The target is a bacterial DUF4440 domain-containing protein.

Target sequence: MSESFSLPTEPEGVVASLVERFNSGEVSAMMALYEPDAVMIAKDGRTVTDHAEIAALLERDLKYGLPLEAKARHVFVAGDIAQIVLDWSIDGTGPDGEHVHLGGSASDVARRGADGLWRYVIDNALGTAVRQPA

Starting binder sequence: GVKIRKLTRPVAQSLFMVVPKDKVEEYKEEGKKIAKEVFEEYKKEKKKEGKLKGKMNIYEFEDDDIPKGKVEVVVRIPIKEEKEN

Folding the sequences together gives this model.
């Protein structure tokens, strides 16, 4: 059965959509929440625009099979643009017995398209903690 | 040696390896061989050898979660099924 998740009609629904898509375990569900020209800010501060590389970055977090927990702290809206500040974590024991503790406070941007649906434009999972390589 | 983590999903098969920085090219070549074998086995298990396609992509990542002096190499085969028209 194809996994299909509706895109949010309100900016306040974006984080919940992110969580359900991540917890499906399917990177394609995550990618469907992104605009085609969306960017992701990698942990080392690089701006990633390549669709296949974004998918690979998401898989680095998905590979543990552990649930994502996330809560929107703020959703600031200006017209068709929303700045979304959220806290997120992935915690537990991975499939090989390793201890996993990932998390951060993201500073993301979403946009309402002509279809009235909200999609990611900038996924910055570490927010103000992101640092450029030395 | 180097631990290889595999992620197999209908949309892609991925291998993850954390390797010494000076051995990255060696493990890219080993990873390509393994990924191809894993993908061919997957096609046989699904009995769709002529309908499943995959193009290999290779990425290197360095960040705070990777030990100093090492690189995470990802070998990824996105999977497509040819449409029936």
């Amino acid at each position: 059965m194809s996994e299909s998740f509706s895109l949010p009609t309100e900016p306040e629904g974006v984080v919940a959509s992110l969580v359900e898509r991540f917890n499906s375990g399917e990177v394609s569900a995550m990618m469907a929440l992104y605009e085609p020209d969306a960017v992701m800010i990698a942990k080392d501060g690089r701006t990633v625009t390549d669709h296949a590389e974004i998918a690979a970055l998401l898989e680095r977090d998905l590979k543990y099979g552990l649930p994502l927990e996330a809560k929107a702290r703020h959703v600031f809206v200006a017209g068709d643009i929303a700045q979304i500040v959220l806290d997120w974590s992935i915690d537990g024991t991975g499939p090989d017995g390793e201890h996993v503790h990932l998390g951060g406070s993201a500073s993301d941007v979403a946009r309402r398209g002509a279809d009235g649906l909200w999609r990611y434009v900038i996924d910055n999972a570490l927010g103000t903690a992101v640092r450029q390589p030395a | 040696g180097v631990k290889i983590r595999k992620l197999t999903r209908p949309v892609a098969q991925s291998l993850f390896m954390v390797v010494p920085k000076d051995k990255v090219e060696e493990y890219k070549e080993e990873g390509k061989k393994i990924a191809k074998e894993v993908f061919e086995e997957y096609k046989k298990e699904k009995k769709k050898e002529g309908k499943l396609k995959g193009k290999m992509n290779i990425y290197e990542f360095e960040d705070d979660d990777i030990p100093k002096g090492k690189v995470e190499v990802v070998v990824r085969i996105p999977i497509k099924e040819e449409k029936e028209n």

All structures and binding effects here are computed estimates that only experiment could confirm.

Predicted binding after the swap E62M is worse than that of the starting design, which stays the incumbent until a mutant surpasses it. The binder's E62 lies in a loop and only grazes the target's D44. The methionine mutant cannot be placed reliably, and so faint a contact does not explain the loss.

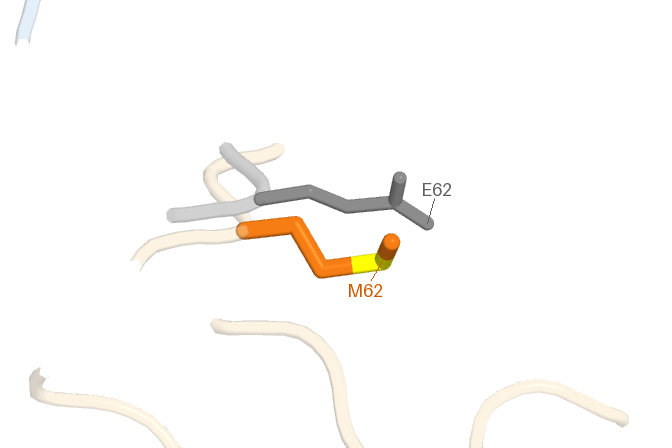
E62M, with the old side chain in gray and the new in orange; target residues, blue in other close-ups, are too distant to be drawn. Dashes in these pictures mark polar contacts in a single prediction; the text follows the consensus of the predictions, so the two can differ.

Mutant F16A has far lower predicted affinity than the incumbent. On the binder's second strand, F16 rests against the target's helical residues E59, R60 and K63; with alanine, no dependable binding mode emerges. Charged side chains have nonpolar stems, and a phenyl ring probably covers these as a methyl group cannot.

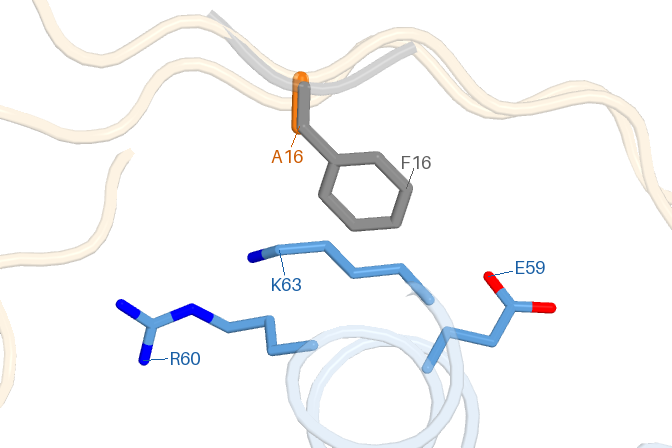
F16A, overlaid on the incumbent's pose, with target residues E59, R60 and K63.

With D63E, the binder is predicted to underperform the incumbent. Its loop residue D63 lies against the target's K43 and forms a salt bridge with R60, whereas the mutant's placement is uncertain. Glutamate keeps the charge, so its extra length is the likely problem.

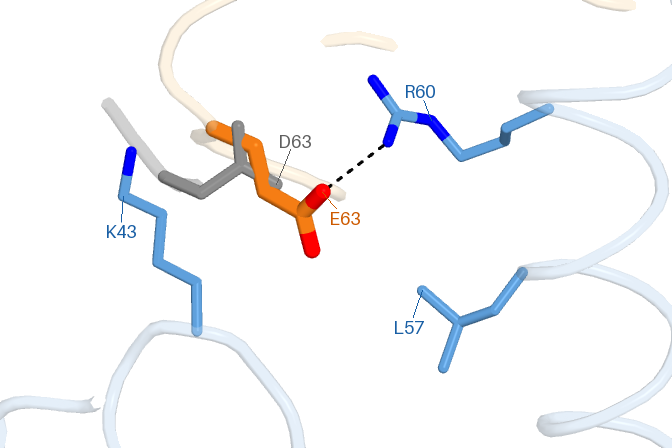
D63E with target residues K43, L57 and R60.

Modelled binding after Y59F+D65Q is better than the incumbent's, and both swaps are carried forward. On the binder's third strand, F59 keeps tyrosine's contacts with the target's E53 and A56 and adds A52. In the following loop, Q65 gives up aspartate's salt bridge to the target's K43 but lies against K43 and L102, and hydrogen-bonds to the target's D61 and R60 backbone. A less polar ring may suit the alanines, and an amide can donate hydrogen bonds that a carboxylate cannot, but neither swap can be credited alone.

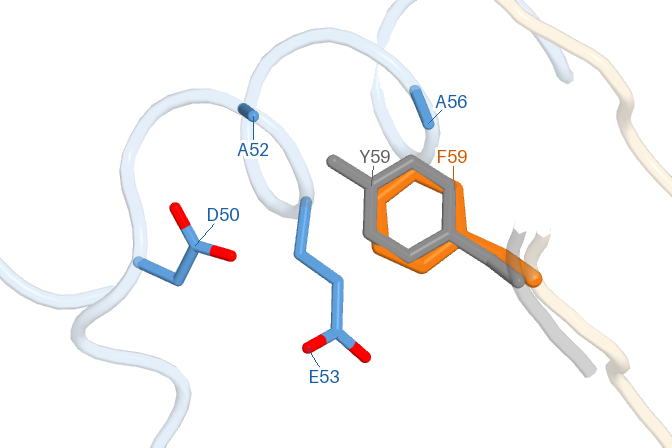
Y59F with target residues D50, A52, E53 and A56.

Mutant F61N+Q65V has much lower computed affinity than the incumbent. The binder's third-strand F61 covers the target's E53, L57 and R60, while Q65 supplies the hydrogen bonds just described. The mutant, which has no well-defined docking, lacks both the ring and the amide at those positions, and either loss could contribute.

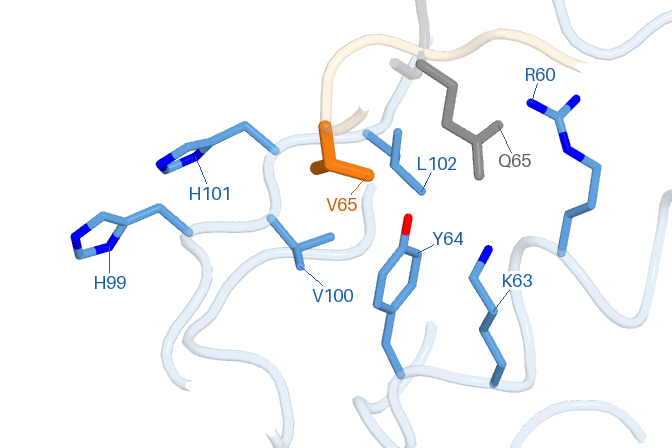
Q65V, overlaid on the incumbent's pose, with target residues including R60, K63, Y64 and L102.

Carrying E72D, the binder is expected to underperform the incumbent. E72, on its fourth strand, lies along the target's R60 and forms salt bridges with both R60 and K63. Aspartate keeps only the bridge to R60, apparently being too short to serve both. The binder's V74 gains contact with R60, but Q65 loses its hydrogen bond to that residue's backbone.

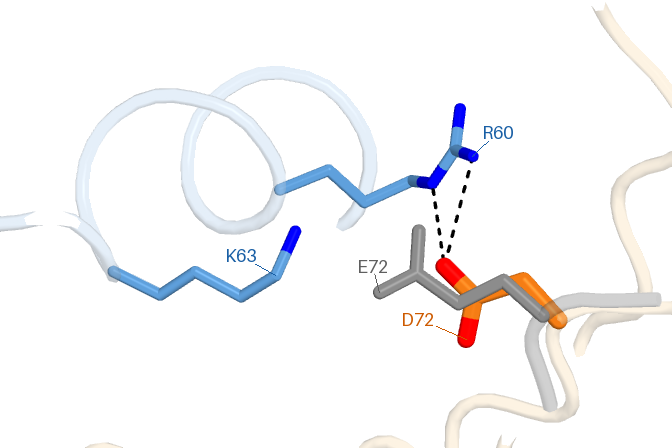
E72D with target residues R60 and K63.

After P10Y, predicted binding is far worse than the incumbent's. The binder's P10 merely brushes the target's E26, and the mutant cannot be positioned with confidence, so contacts offer little explanation. Proline may hold its loop in a useful shape, or tyrosine may be too bulky here.

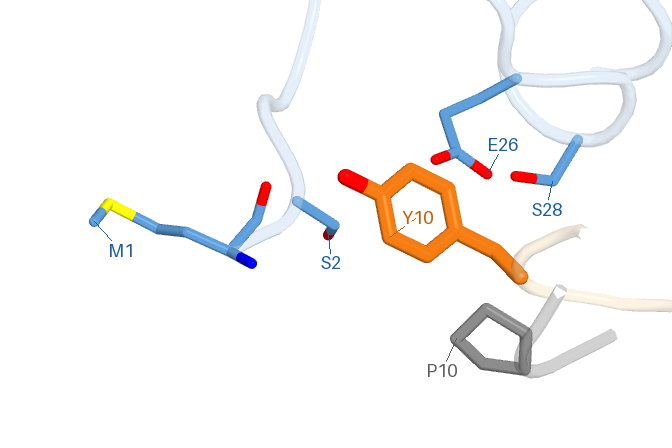
P10Y, overlaid on the incumbent's pose, with target residues M1, S2, E26 and S28.

Mutant R76Y has higher predicted affinity and becomes the incumbent. On the binder's fourth strand, arginine touches the target's A56 and E59 and forms a salt bridge with the latter; tyrosine instead lies across A52, A55 and E59. Alanines leave a shallow, nonpolar patch on a helix, which plausibly suits a flat ring. Elsewhere, the binder's R9 takes up a salt bridge to E59, perhaps offsetting the lost one, while its L7 leaves E59 and its V74 meets the target's R60.

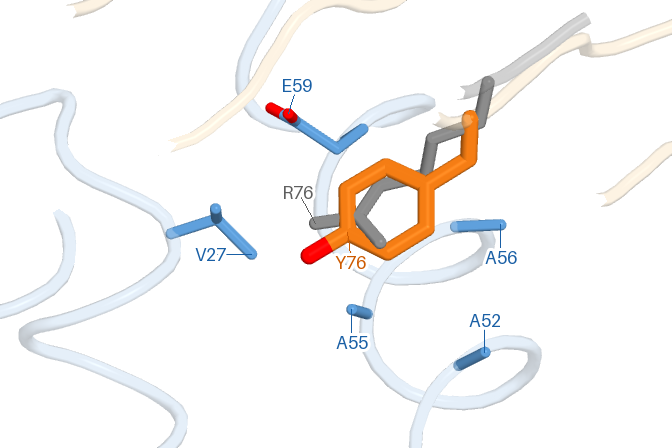
R76Y with target residues V27, A52, A55, A56 and E59.

With Y76A, the binder is predicted to fall far short of the incumbent. The ring that covers the target's A52, A55 and E59 is gone, and no reliable arrangement of the complex remains. This suggests that tyrosine's advantage comes from its own packing, beyond the mere removal of arginine.

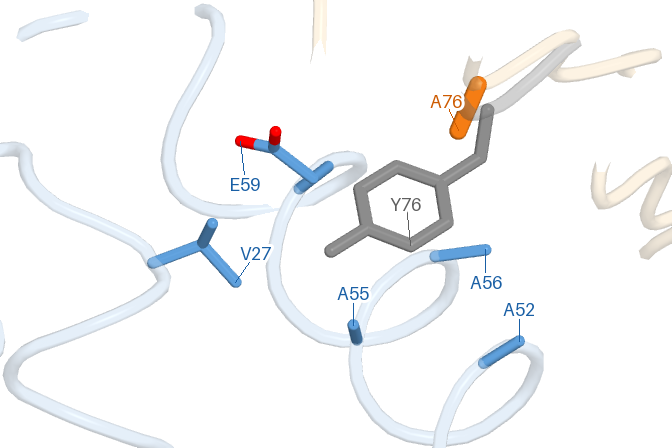
Y76A, overlaid on the incumbent's pose, with target residues including A52, A55 and E59.

Computed binding after F61M is far worse than the incumbent's. The binder's F61 spans the target's E53, A56, L57 and R60, whereas methionine reaches only L57 and R60. The binder's E72 and Y76 also lose their packing against the target's R60 and E59, respectively. A flexible hydrophobic chain seems a poor substitute for a broad ring.

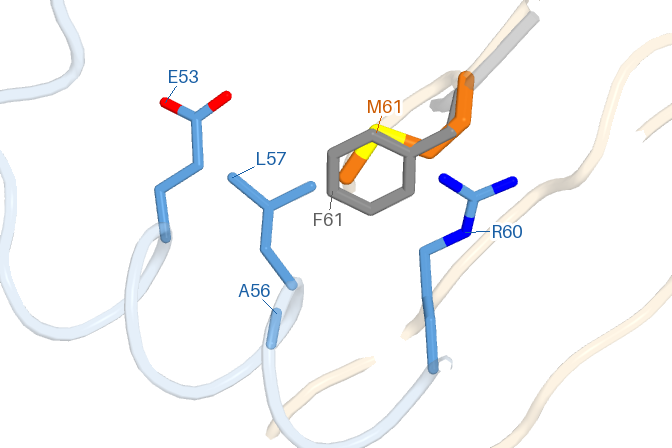
F61M with target residues E53, A56, L57 and R60.

Mutant V74Y has far lower modelled affinity than the incumbent. V74 sits between E72 and Y76 on one face of the binder's fourth strand and touches the target's R60. The mutant's binding mode is unresolved, but tyrosine may crowd a space that valine fits.

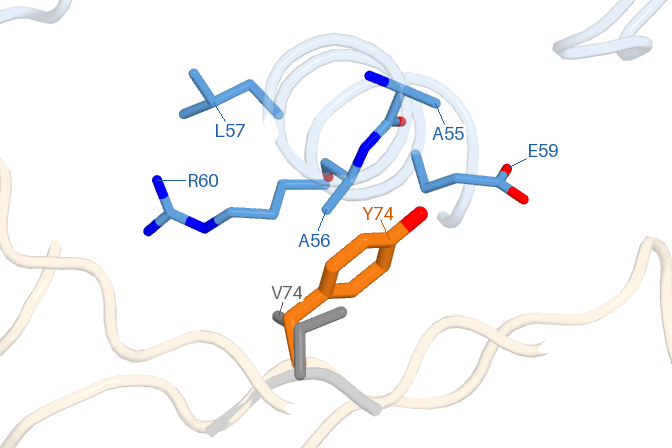
V74Y, overlaid on the incumbent's pose, with target residues including A56, E59 and R60.

With Y76D, the binder is expected to underperform the incumbent by a wide margin. Tyrosine's packing against the target's A52, A55 and E59 gives way to a carboxylate close to that of E59. Charge repulsion probably compounds the loss of the ring.

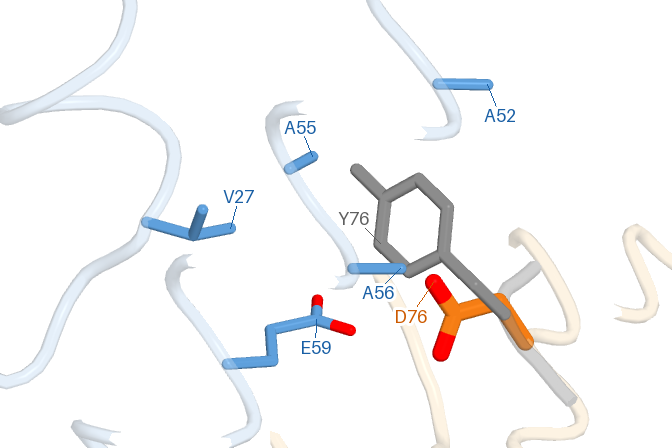
Y76D with target residues V27, A52, A55, A56 and E59.

Predicted binding after V11N is far better than the incumbent's, and the swap is kept. The binder's loop residue V11 only skims the target's E26 and S28, whereas asparagine settles against S28 and hydrogen-bonds to it. A small amide seems a better match for this polar site. The benefit may be partly indirect, since the binder's S14 now packs against the target's E59 and its Q65 hydrogen-bonds to the target's Y64.

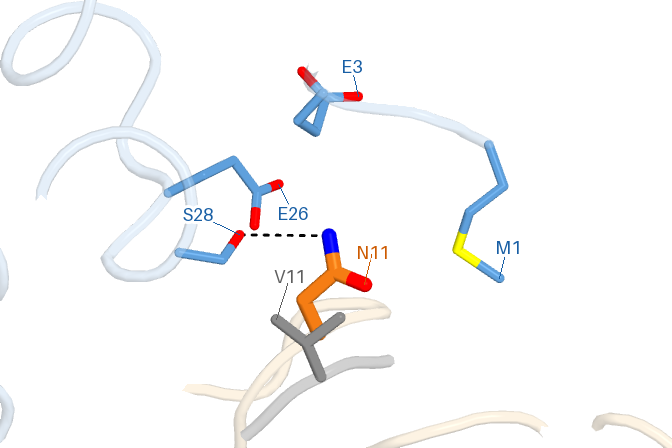
V11N with target residues M1, E3, E26 and S28.

Mutant F61L has much lower predicted affinity than the incumbent. Leucine retains the target's L57 and R60 but loses E53 and A56. Hydrogen bonds also disappear between the binder's R5 and the target's K63 backbone, and between the binder's Q65 and the target's Y64. Like methionine, leucine appears to lack the ring's coverage.

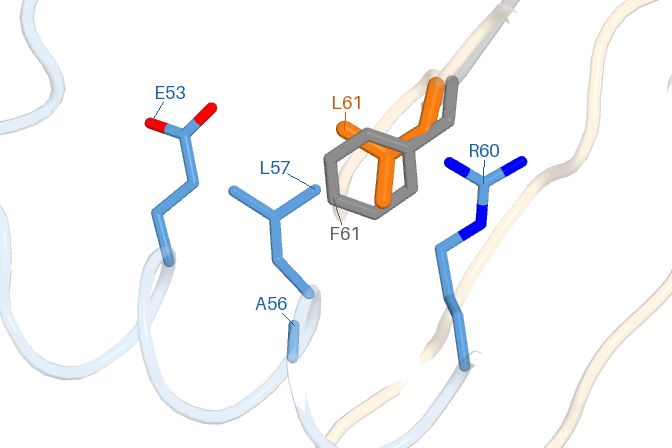
F61L with target residues E53, A56, L57 and R60.

Carrying F61M+Q65D, the binder is predicted to perform far below the incumbent. M61 touches the target's A56, L57 and R60 but misses E53. D65 loses glutamine's hydrogen bond to the target's Y64 and scarcely reaches K43 and L102, and the binder's R5 again loses its backbone hydrogen bond. F61M alone is very costly in an earlier incumbent, so the share due to Q65D is unclear.

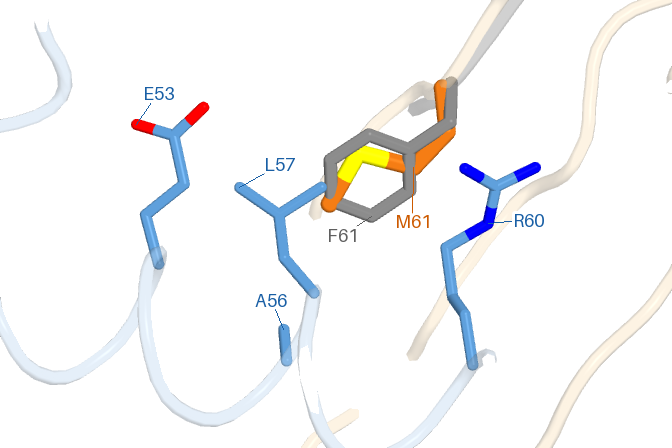
The F61M swap of the double mutant, with target residues E53, A56, L57 and R60.

Modelled binding after R9P is far worse than the incumbent's. From the binder's first strand, R9 hydrogen-bonds to the target's G25 backbone, lies against E26 and pairs with the charge of E59. Proline makes no lasting contact with the target and, lacking a backbone NH, may also disturb the strand.

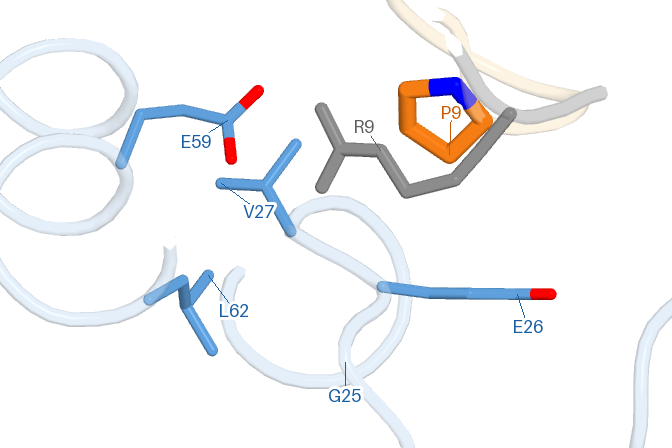
R9P with target residues G25, E26, V27, E59 and L62.

Mutant Y76R has far lower computed affinity than the incumbent. Arginine regains its contact with the target's A56 and its salt bridge to E59 but abandons A52 and A55. The binder's first strand adjusts as well: L7 shifts from the target's K63 to E59, R9 trades packing against E26 for a salt bridge, and R5 loses its hydrogen bond to the K63 backbone. The added ion pairs apparently do not repay these losses.

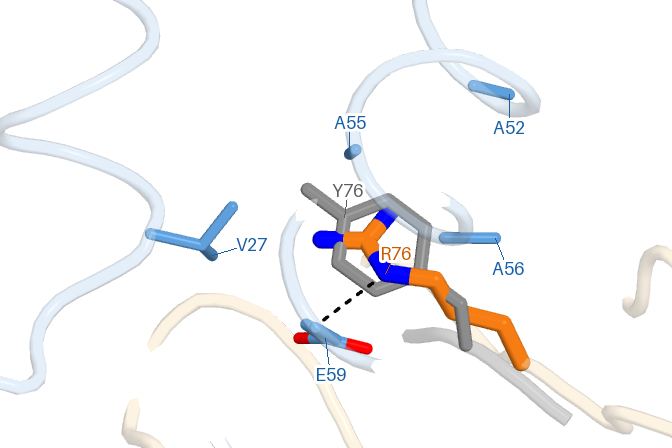
Y76R with target residues V27, A52, A55, A56 and E59.

The best design of the series carries V11N+Y59F+D65Q+R76Y. It is predicted to bind far better than the starting design, and its interface is modelled with confidence.

Final binder sequence: GVKIRKLTRPNAQSLFMVVPKDKVEEYKEEGKKIAKEVFEEYKKEKKKEGKLKGKMNIFEFEDDQIPKGKVEVVVYIPIKEEKEN

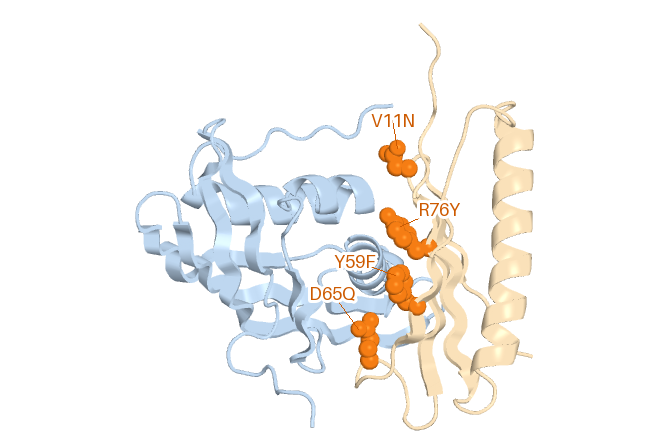
The final complex, with the target in pale blue, the binder in pale orange and the side chains that differ from the start as orange spheres.

The predictions favor a binder whose strands lay aromatic rings along the target's helical surface from A52 to K63. The binder's F16 covers the target's E59, R60 and K63, its F61 spans E53, A56, L57 and R60, and its Y76 lies over A52, A55 and E59. Phenylalanine at binder position 59 adjoins this patch, though it is supported only together with glutamine at 65. Compact valine is preferred to tyrosine at 74.

Around the rings, the predictions favor polar side chains of suitable reach. These are arginine at binder position 9 for the target's G25, E26 and E59, asparagine at 11 for S28, aspartate at 63 for R60, and glutamate at 72 for both R60 and K63. The binder's P10 and E62 are best retained, although their contacts do not show why. The swaps to avoid, by these estimates, are those that remove the rings at 16, 61 or 76, put an acid beside the target's E59, place proline at 9, or change the length of the acids at 63 and 72.